# Nanobody swaps against a DUF488 family protein

The target is a DUF488 family protein: MSTIKTVRIYAKEQPAGYRILVDRLWPRGIKKEAANLDEWEKELAPSRDLRIWFKHDPARYPDFRQDYLEELADNPEWPPFVEHLQELLQKGDVLFLYGAKDEEHNQAVVLKEAAKEALAKLP

The starting nanobody, numbered sequentially along its chain, is: QLQLVESGGGLVQAGGSMRLSCAASGTIINIYLGWHRQAPGKQRELVAKILGDTTKYDDSVKGRFTISRDNTKNTVYLQMNSLKVEDTAVYYCAARLIGAGNSTYWGQGTQVTVSS

Predicted complex (target, then binder):
């Protein structure tokens, strides 16, 4: 059964799957040809203002999560992305790649939650 | 405490245009901004909002209304074109600070009346 996984792009070992970078900014120290990405979905990343406000501070994560979910709900690229995910998951696992050091308090975790909920509502 | 003051409302004939302004008492950087309206006997409803780099419009105004902002003047605007009688309402400016949870600041409202 295919699943969505959040994977730190700097991780030494990474699982197989369709590789989607979900950071707004390109990760430092990684050349594009070495990243081996299938997609870069920067349009679905948190807004610049929200990202700067959050600064990966775990104390801010609950408010960050709430605001990012609201941004996604209003993002016109969100519905077609969910449909795209449904198609991709028929073929294998999908990886949401992120750069943040905190593996529990980042936007990829929130995006995975939102995607799983949205996919469950599709016929 | 952020204060919002709307202006630009009034009487306009159907088919006409009007621009609403909302002056904020402080910076509108790092703020989610919106316009809502309340027609007589109806619930307040979203008209347009800005969340970061994304704008969203209620379907009834899409293509006719445009929300914008000027961060240097701490002002948000609603340009309303092709006005209809159904657009008659009190229009409210709304702001929510990033990270402030459900705390929304509201203006006092400005009346827009569209006559046939």
């Amino acid at each position: 059964m295919s699943t969505i996984k959040t994977v730190r792009i700097y991780a030494k070992e990474q699982p197989a799957g369709y590789r989607i970078l979900v950071d707004r900014l390109w990760p430092r120290g990684i050349k594009k040809e070495a990243a081996n990405l299938d997609e870069w979905e920067k349009e679905l990343a948190p807004s610049r203002d929200l990202r700067i406000w959050f600064k990966h501070d775990p104390a801010r994560y609950p408010d960050f999560r709430q605001d990012y979910l609201e941004e996604l709900a209003d993002n016109p690229e969100w519905p077609p992305f969910v449909e795209h995910l449904q198609e991709l998951l028929q073929k294998g696992d999908v990886l949401f790649l992120y750069g943040a050091k905190d593996e529990e308090h980042n936007q990829a975790v929130v995006l995975k939650e939102a995607a799983k909920e949205a996919l469950a509502k599709l016929p | 405490q952020l204060q919002l003051v709307e202006s630009g409302g009034g009487l306009v004939q159907a088919g006409g245009s009007m621009r609403l302004s909302c002056a904020a008492s402080g910076t509108i950087i790092n703020i989610y901004l919106g316009w809502h309206r309340q027609a007589p006997g109806k619930q307040r409803e979203l008209v347009a909002k800005i969340l970061g780099d994304t704008t969203k419009y209620d379907d009834s105004v899409k293509g006719r209304f445009t929300i914008s902002r000027d961060n240097t003047k701490n002002t948000v605007y609603l340009q309303m074109n092709s006005l209809k009688v159904e657009d008659t309402a009190v229009y409210y400016c709304a702001a929510r600070l990033i990270g402030a949870g459900n705390s929304t600041y509201w203006g006092q409202g400005t009346q827009v009346t569209v006559s046939s």

Every structure and effect described here rests on computer prediction rather than measurement.

## Design 1

The first swap is I to E at position 29, in the binder's CDR1 loop. One would expect this variant to bind about as tightly as the start. Neither side chain keeps a steady hold on the target, which may be why adding a charge matters so little. The starting sequence remains the working design.

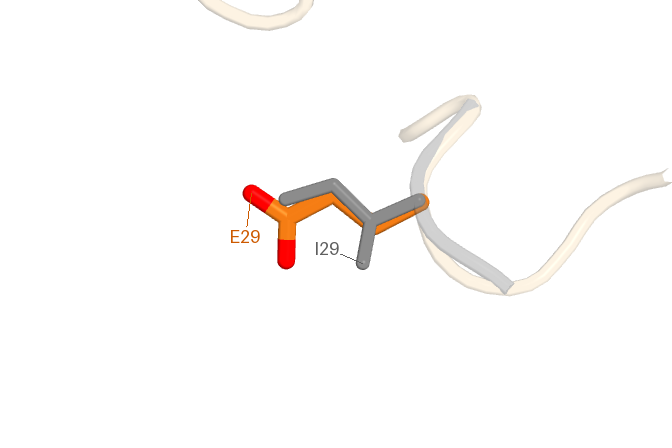
I to E at position 29, with the old side chain gray and the new one orange; target residues, otherwise blue, are too distant to appear. Each close-up shows one of several predicted models, with close polar atoms joined by dashes; a bond that most other predictions lack is treated as absent in the text.

## Design 2

This design combines I to E at position 29, L to K at position 51 in CDR2, and G to R at position 101 in CDR3. Against the working design, it wins on predicted affinity.

Binder L51 rests against target E70, E71 and D74, all acidic. K51 still lies against E71 but forms salt bridges, pairings of opposite charges, with the other two. Binder R101 reaches target Q66, where glycine has no lasting contact, and E29 only grazes target D49. The new bridges are a likely contributor, though no swap can be credited alone. All three carry forward.

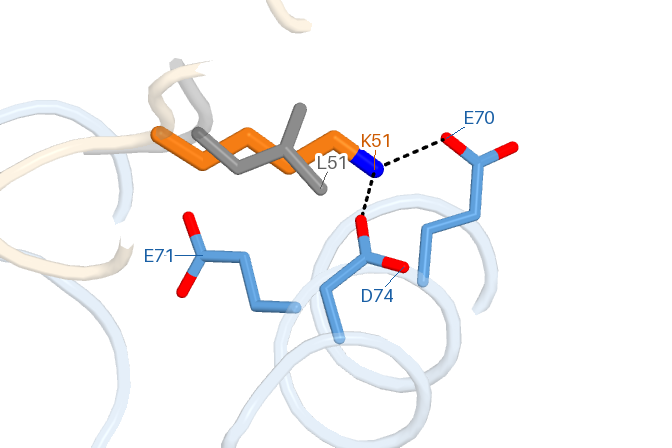
L to K at position 51, beside target E70, E71 and D74.

## Design 3

After K to F at position 49, in CDR2, the interface is predicted to be far less stable. Binder K49 leans on target D74 and pairs with its charge. Phenylalanine offers a bulky, neutral ring that cannot replace that pairing. The variant has no reliable placement on the target, so this explanation is inferred from the old contacts.

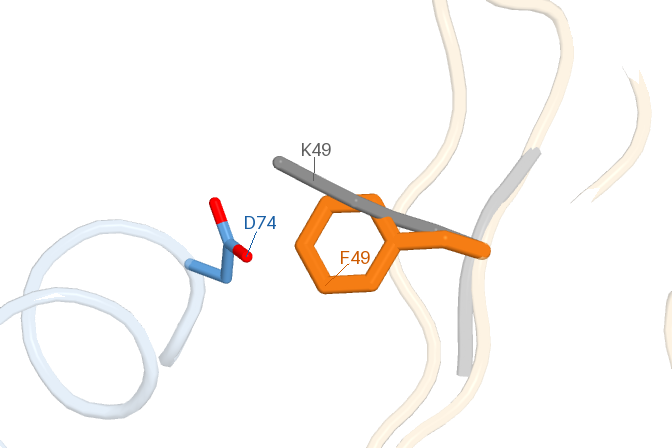
K to F at position 49, overlaid on the working design's pose near target D74.

## Design 4

The swaps are T to S at position 54 in CDR2, with I to P at position 98 and R to K at position 101 in CDR3. The variant is modelled to bind far worse, and its position is uncertain. In the working design, T54 touches target D74, R101 touches Q66, and I98 nestles against D49, L50 and W53. Proline could disturb that largely hydrophobic contact, but the three effects are entangled.

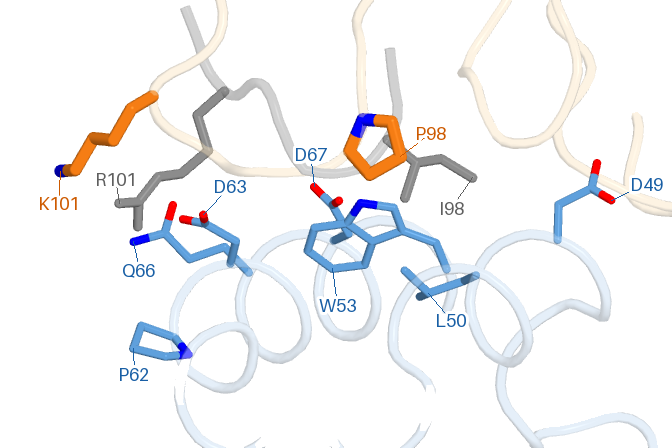
I to P at position 98 and R to K at position 101, with target residues including L50, W53 and Q66.

## Design 5

With R to F at position 96, in CDR3, one would expect much weaker binding than the working design's. Binder R96 bridges two target acids, D67 and E70, a job suited to arginine's broad, charged tip. A phenyl ring would presumably leave both without that partner, and no convincing bound arrangement emerges.

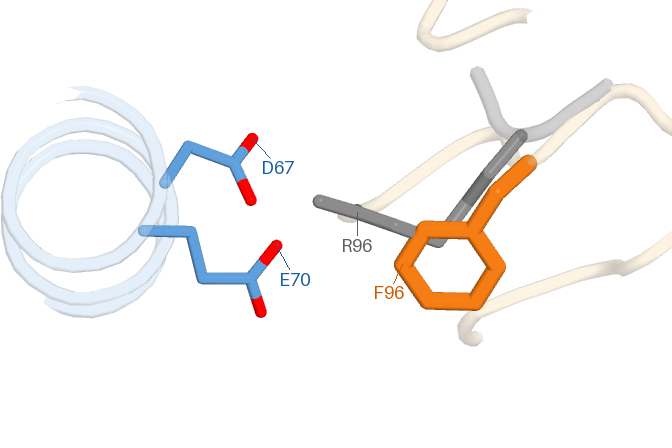
R to F at position 96, overlaid on the working design's pose near target D67 and E70.

## Design 6

Swapping G to K at position 99, in CDR3, loses heavily on predicted affinity. Binder G99 hydrogen-bonds to target D67 through its backbone. Although lysine complements an acidic surface, a side chain here may crowd the target or bend the loop away from that bond. The variant's placement is too uncertain to tell.

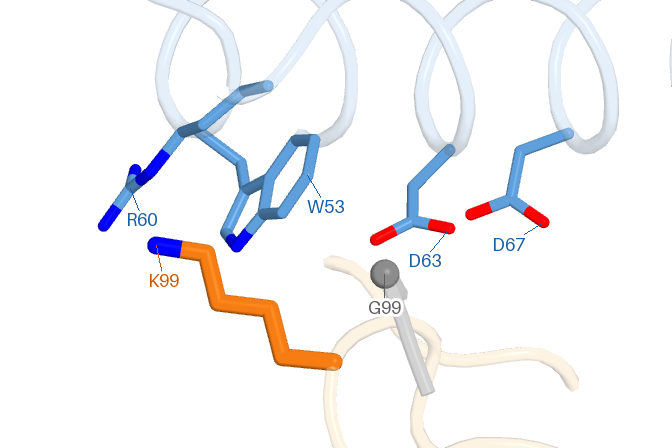
G to K at position 99, overlaid on the working design's pose near target W53, R60, D63 and D67.

## Design 7

This design makes Y to H at position 32 in CDR1, T to F at position 54, and R to H at position 96. The computed interface is far less stable, with no dependable geometry.

Binder Y32 lies against target D67 and E71 and hydrogen-bonds to E71, while T54 touches D74 and R96 bridges D67 and E70. Histidine is shorter than tyrosine or arginine and mostly neutral, so it may fill neither role. The added bulk at 54 cannot be judged separately.

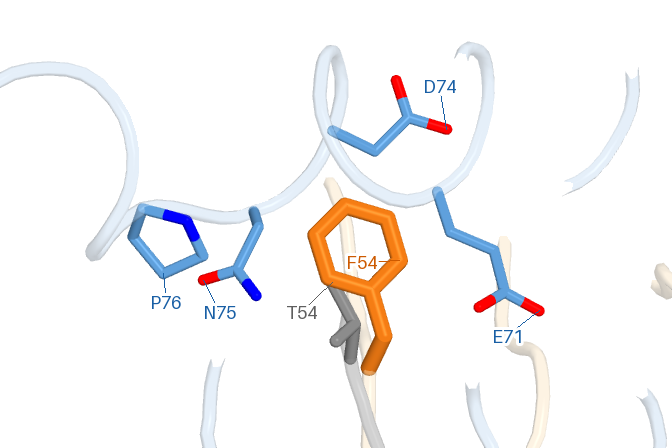
T to F at position 54, overlaid on the working design's pose near target E71, D74, N75 and P76.

## Design 8

The swaps are K to H at position 49, K to R at position 51, and R to E at position 101. This variant is expected to bind far worse and cannot be placed reliably. Beforehand, binder K49 pairs with target D74, K51 pairs with E70 and D74, and R101 touches Q66. Largely removing one positive charge and reversing another probably suits this acidic surface poorly. Whether arginine alone would serve at 51 stays open.

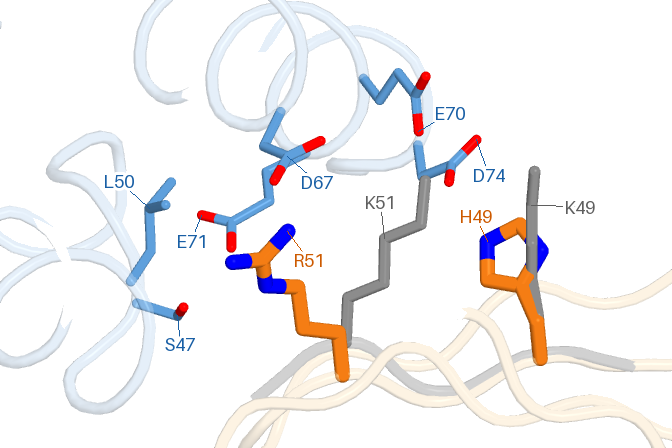
K to R at position 51 and K to H at position 49, overlaid on the working design's pose with target residues including E70, E71 and D74.

## Design 9

With T to P at position 104, in CDR3, one would expect tighter binding than the working design's. Neither residue holds a steady contact with the target. Elsewhere, binder N30 loses its backbone hydrogen bond to target D49, and R101 stops resting on Q66, so the contacts do not explain the gain. Proline restricts the backbone and may steady the loop. The swap joins the working design.

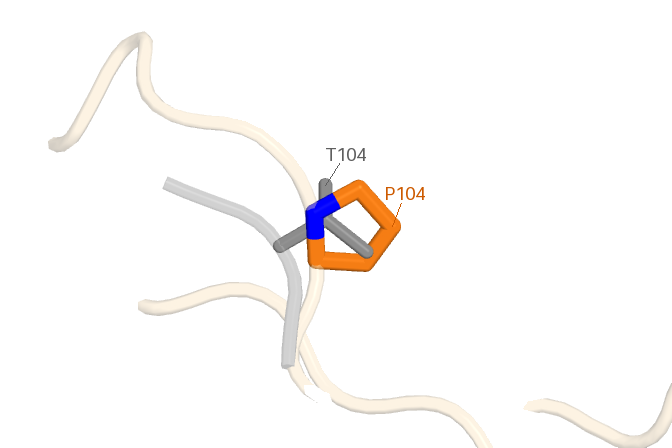
T to P at position 104, with no target residue near enough to draw.

## Design 10

This design combines N to G at position 30 in CDR1, K to L at position 51, and I to P at position 98. Against the working design, it loses by a wide margin on predicted affinity.

Binder G30 makes a backbone hydrogen bond to target D49, which N30 only brushes, and K49 gains a salt bridge to E70. However, L51 gives up both of lysine's bridges and just rests on E70, while P98 keeps target L50 and W53 but loses D49. Packing of binder Y32 against E71 and K49 against D74 also disappears. The losses apparently outweigh the new bonds.

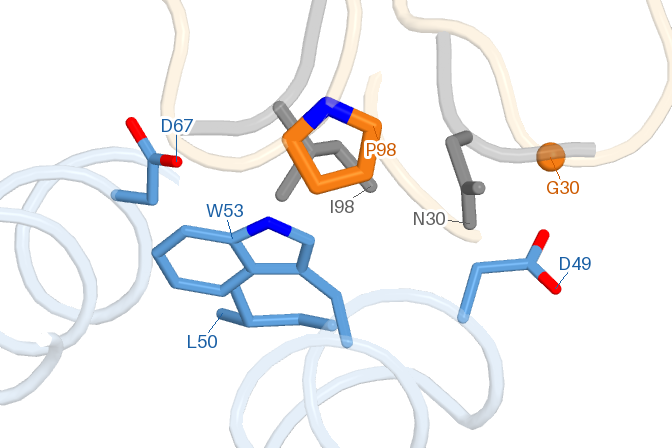
I to P at position 98 and N to G at position 30, with target D49, L50, W53 and D67.

## Design 11

After R to K at position 101, the modelled interface is less stable. In the current working design, R101 forms salt bridges with target D63 and D67, whereas K101 reaches only D63. The charge is unchanged, so shape is the likely difference: arginine's forked tip spans two acids more readily than lysine's single amino group.

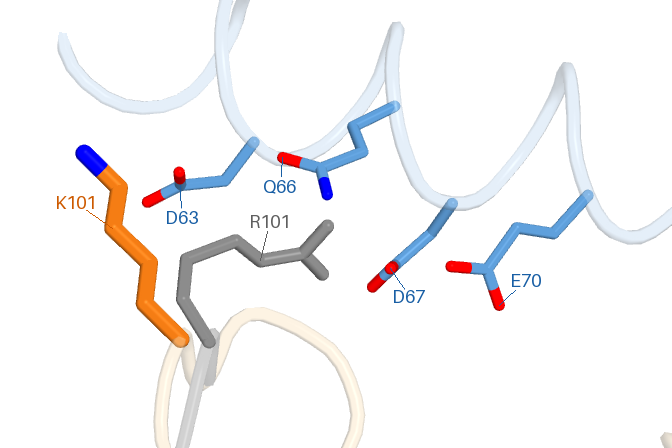
R to K at position 101, beside target D63, Q66, D67 and E70.

## Design 12

The variant with G to Y at position 99 is predicted to bind far worse and finds no trustworthy fit. An aromatic side chain thus fares like the charged one in design 6. This suggests that the binder needs glycine's small size or flexibility to bring its backbone up to target D67.

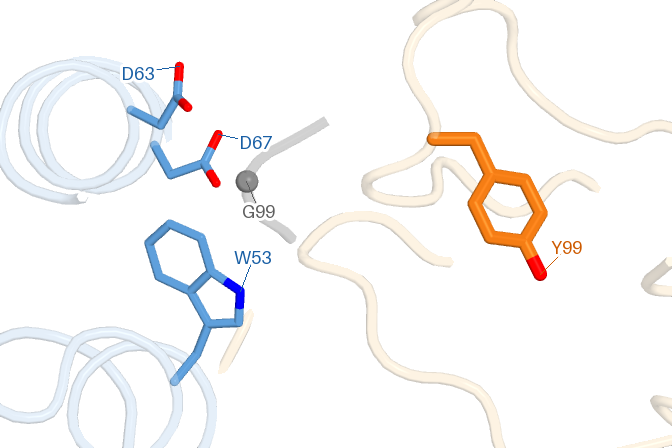
G to Y at position 99, overlaid on the working design's pose near target W53, D63 and D67.

## Design 13

With Y to L at position 32, one would expect a much weaker hold on the target. Tyrosine supplies both a flat surface against target D67 and E71 and a hydrogen bond to E71. Leucine has neither ring nor hydroxyl. Either loss could matter, and the variant's own contacts remain unresolved.

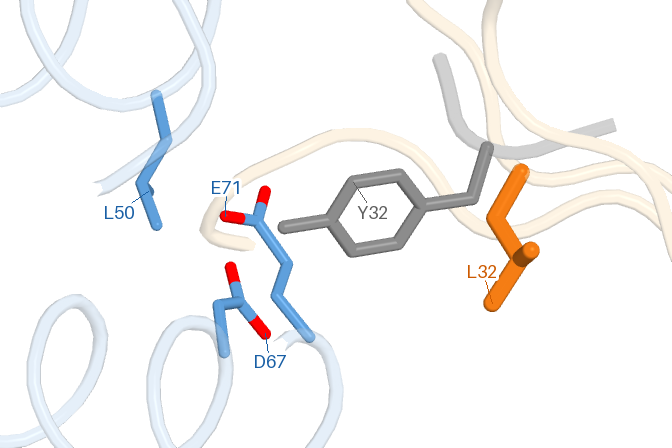
Y to L at position 32, beside target L50, D67 and E71.

## Design 14

Here I to P at position 98 appears alone, and it loses heavily on predicted affinity. Isoleucine's branched hydrocarbon fits against target D49, L50 and W53. Proline may cover that patch less well or distort the loop beside binder G99, though no clear binding mode emerges. This swap could be enough to explain designs 4 and 10, without showing their other swaps to be harmless.

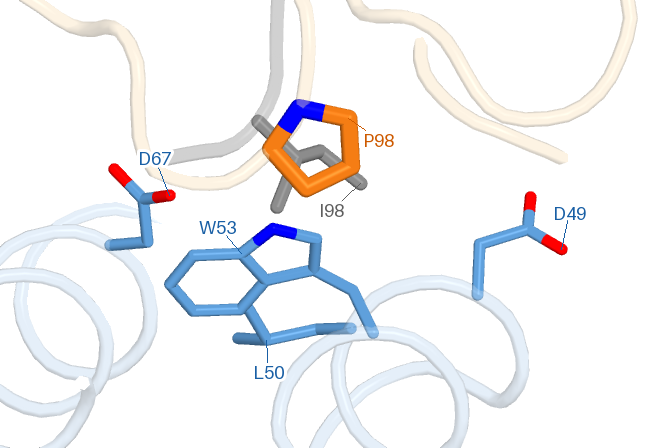
I to P at position 98, beside target D49, L50, W53 and D67.

## Design 15

After R to N at position 96, the interface is expected to be far less stable, and its geometry is uncertain. Asparagine is polar but short and neutral, so it cannot reproduce the salt bridges to target D67 and E70. Together with phenylalanine and histidine, it points to a need for positive charge and reach here.

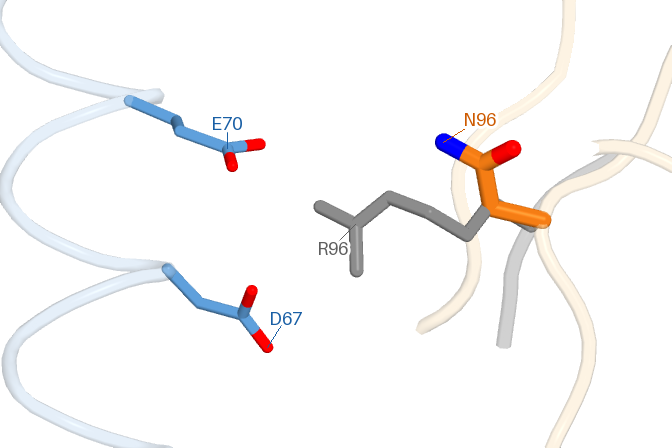
R to N at position 96, overlaid on the working design's pose near target D67 and E70.

## Design 16

The variant with I to L at position 31, in CDR1, is computed to bind better. Neither side chain steadily touches the target, so direct contacts offer no explanation. Leucine's different branching might help position the neighbouring binder Y32, but that is conjecture. The working design takes on this swap.

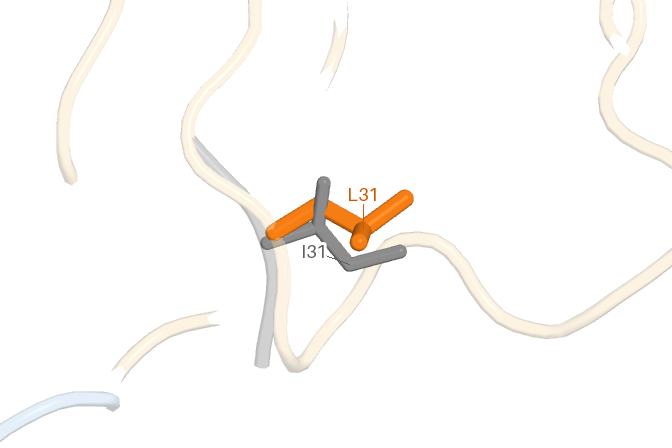
I to L at position 31, with no target residue near enough to draw.

## Design 17

The swaps are T to R at position 54, I to L at position 98, and G to L at position 99. One would expect far weaker binding, and the variant has no well-defined placement. Beforehand, binder T54 only skims target D74, N75 and P76, while I98 covers the patch around W53 and G99 bonds to D67. Losing glycine is the leading suspect, given designs 6 and 12, but no swap is isolated here.

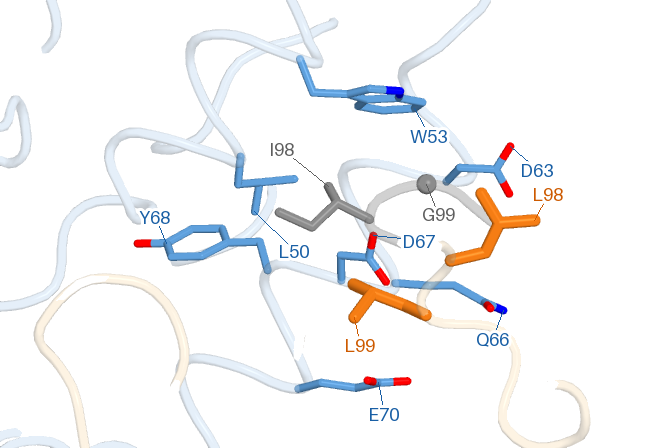
I to L at position 98 and G to L at position 99, overlaid on the working design's pose with target residues including L50, W53 and D67.

## Design 18

This design makes K to L at position 51, A to G at position 100 in CDR3, and R to P at position 101. Against the working design, it loses on predicted affinity.

Binder L51 lies against target E70, E71 and D74 without lysine's salt bridges. Binder R101 by now bridges D63 and D67 and both touches and hydrogen-bonds to Q66; proline keeps none of this. Position 100 has no lasting contact either way. Binder K49 gains a bridge to E70, apparently too little compensation.

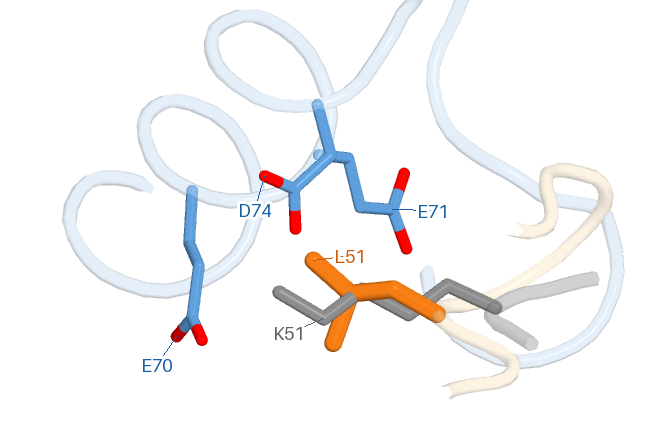
K to L at position 51, beside target E70, E71 and D74.

## What this target wants from a binder

The best overall is design 16: QLQLVESGGGLVQAGGSMRLSCAASGTIENLYLGWHRQAPGKQRELVAKIKGDTTKYDDSVKGRFTISRDNTKNTVYLQMNSLKVEDTAVYYCAARLIGARNSPYWGQGTQVTVSS

It carries I to E at position 29, I to L at position 31, L to K at position 51, G to R at position 101, and T to P at position 104. It is predicted to bind far better than the start, with moderate confidence in the modelled interface.

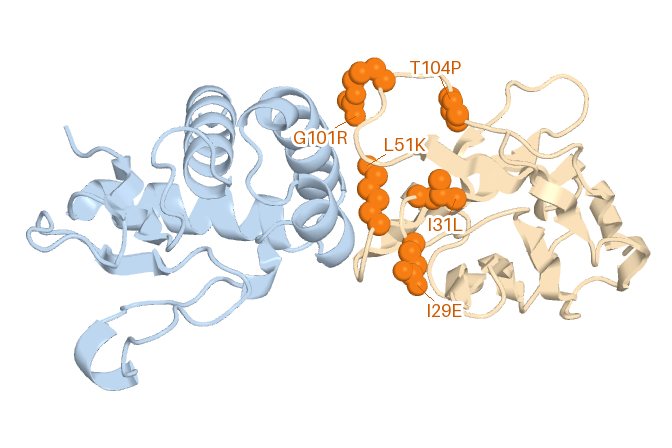
The final complex, with the target pale blue, the binder pale orange, and side chains that differ from the start as orange spheres.

The predictions favor long, positive side chains facing the target's acidic helical surface. Binder K49 and K56 pair with target D74, K51 with E70 and D74, R96 with D67 and E70, and R101 with D63 and D67. At 101, arginine is preferred to lysine. The binder's framework R69 also pairs with target D49, although neither it nor K56 is tested by a swap.

They also favor a close fit among those charges: tyrosine at binder position 32 for packing and a hydrogen bond, isoleucine at 98 against target L50 and W53, and glycine at 99 where the backbone meets D67. Binder L31 and P104 each help without steady contact, perhaps by shaping their loops.

The changes to avoid, on these predictions, are removing the positive charges at 49, 51, 96 or 101, replacing Y32 with leucine, putting proline at 98, and adding a large side chain at 99, even a positively charged one.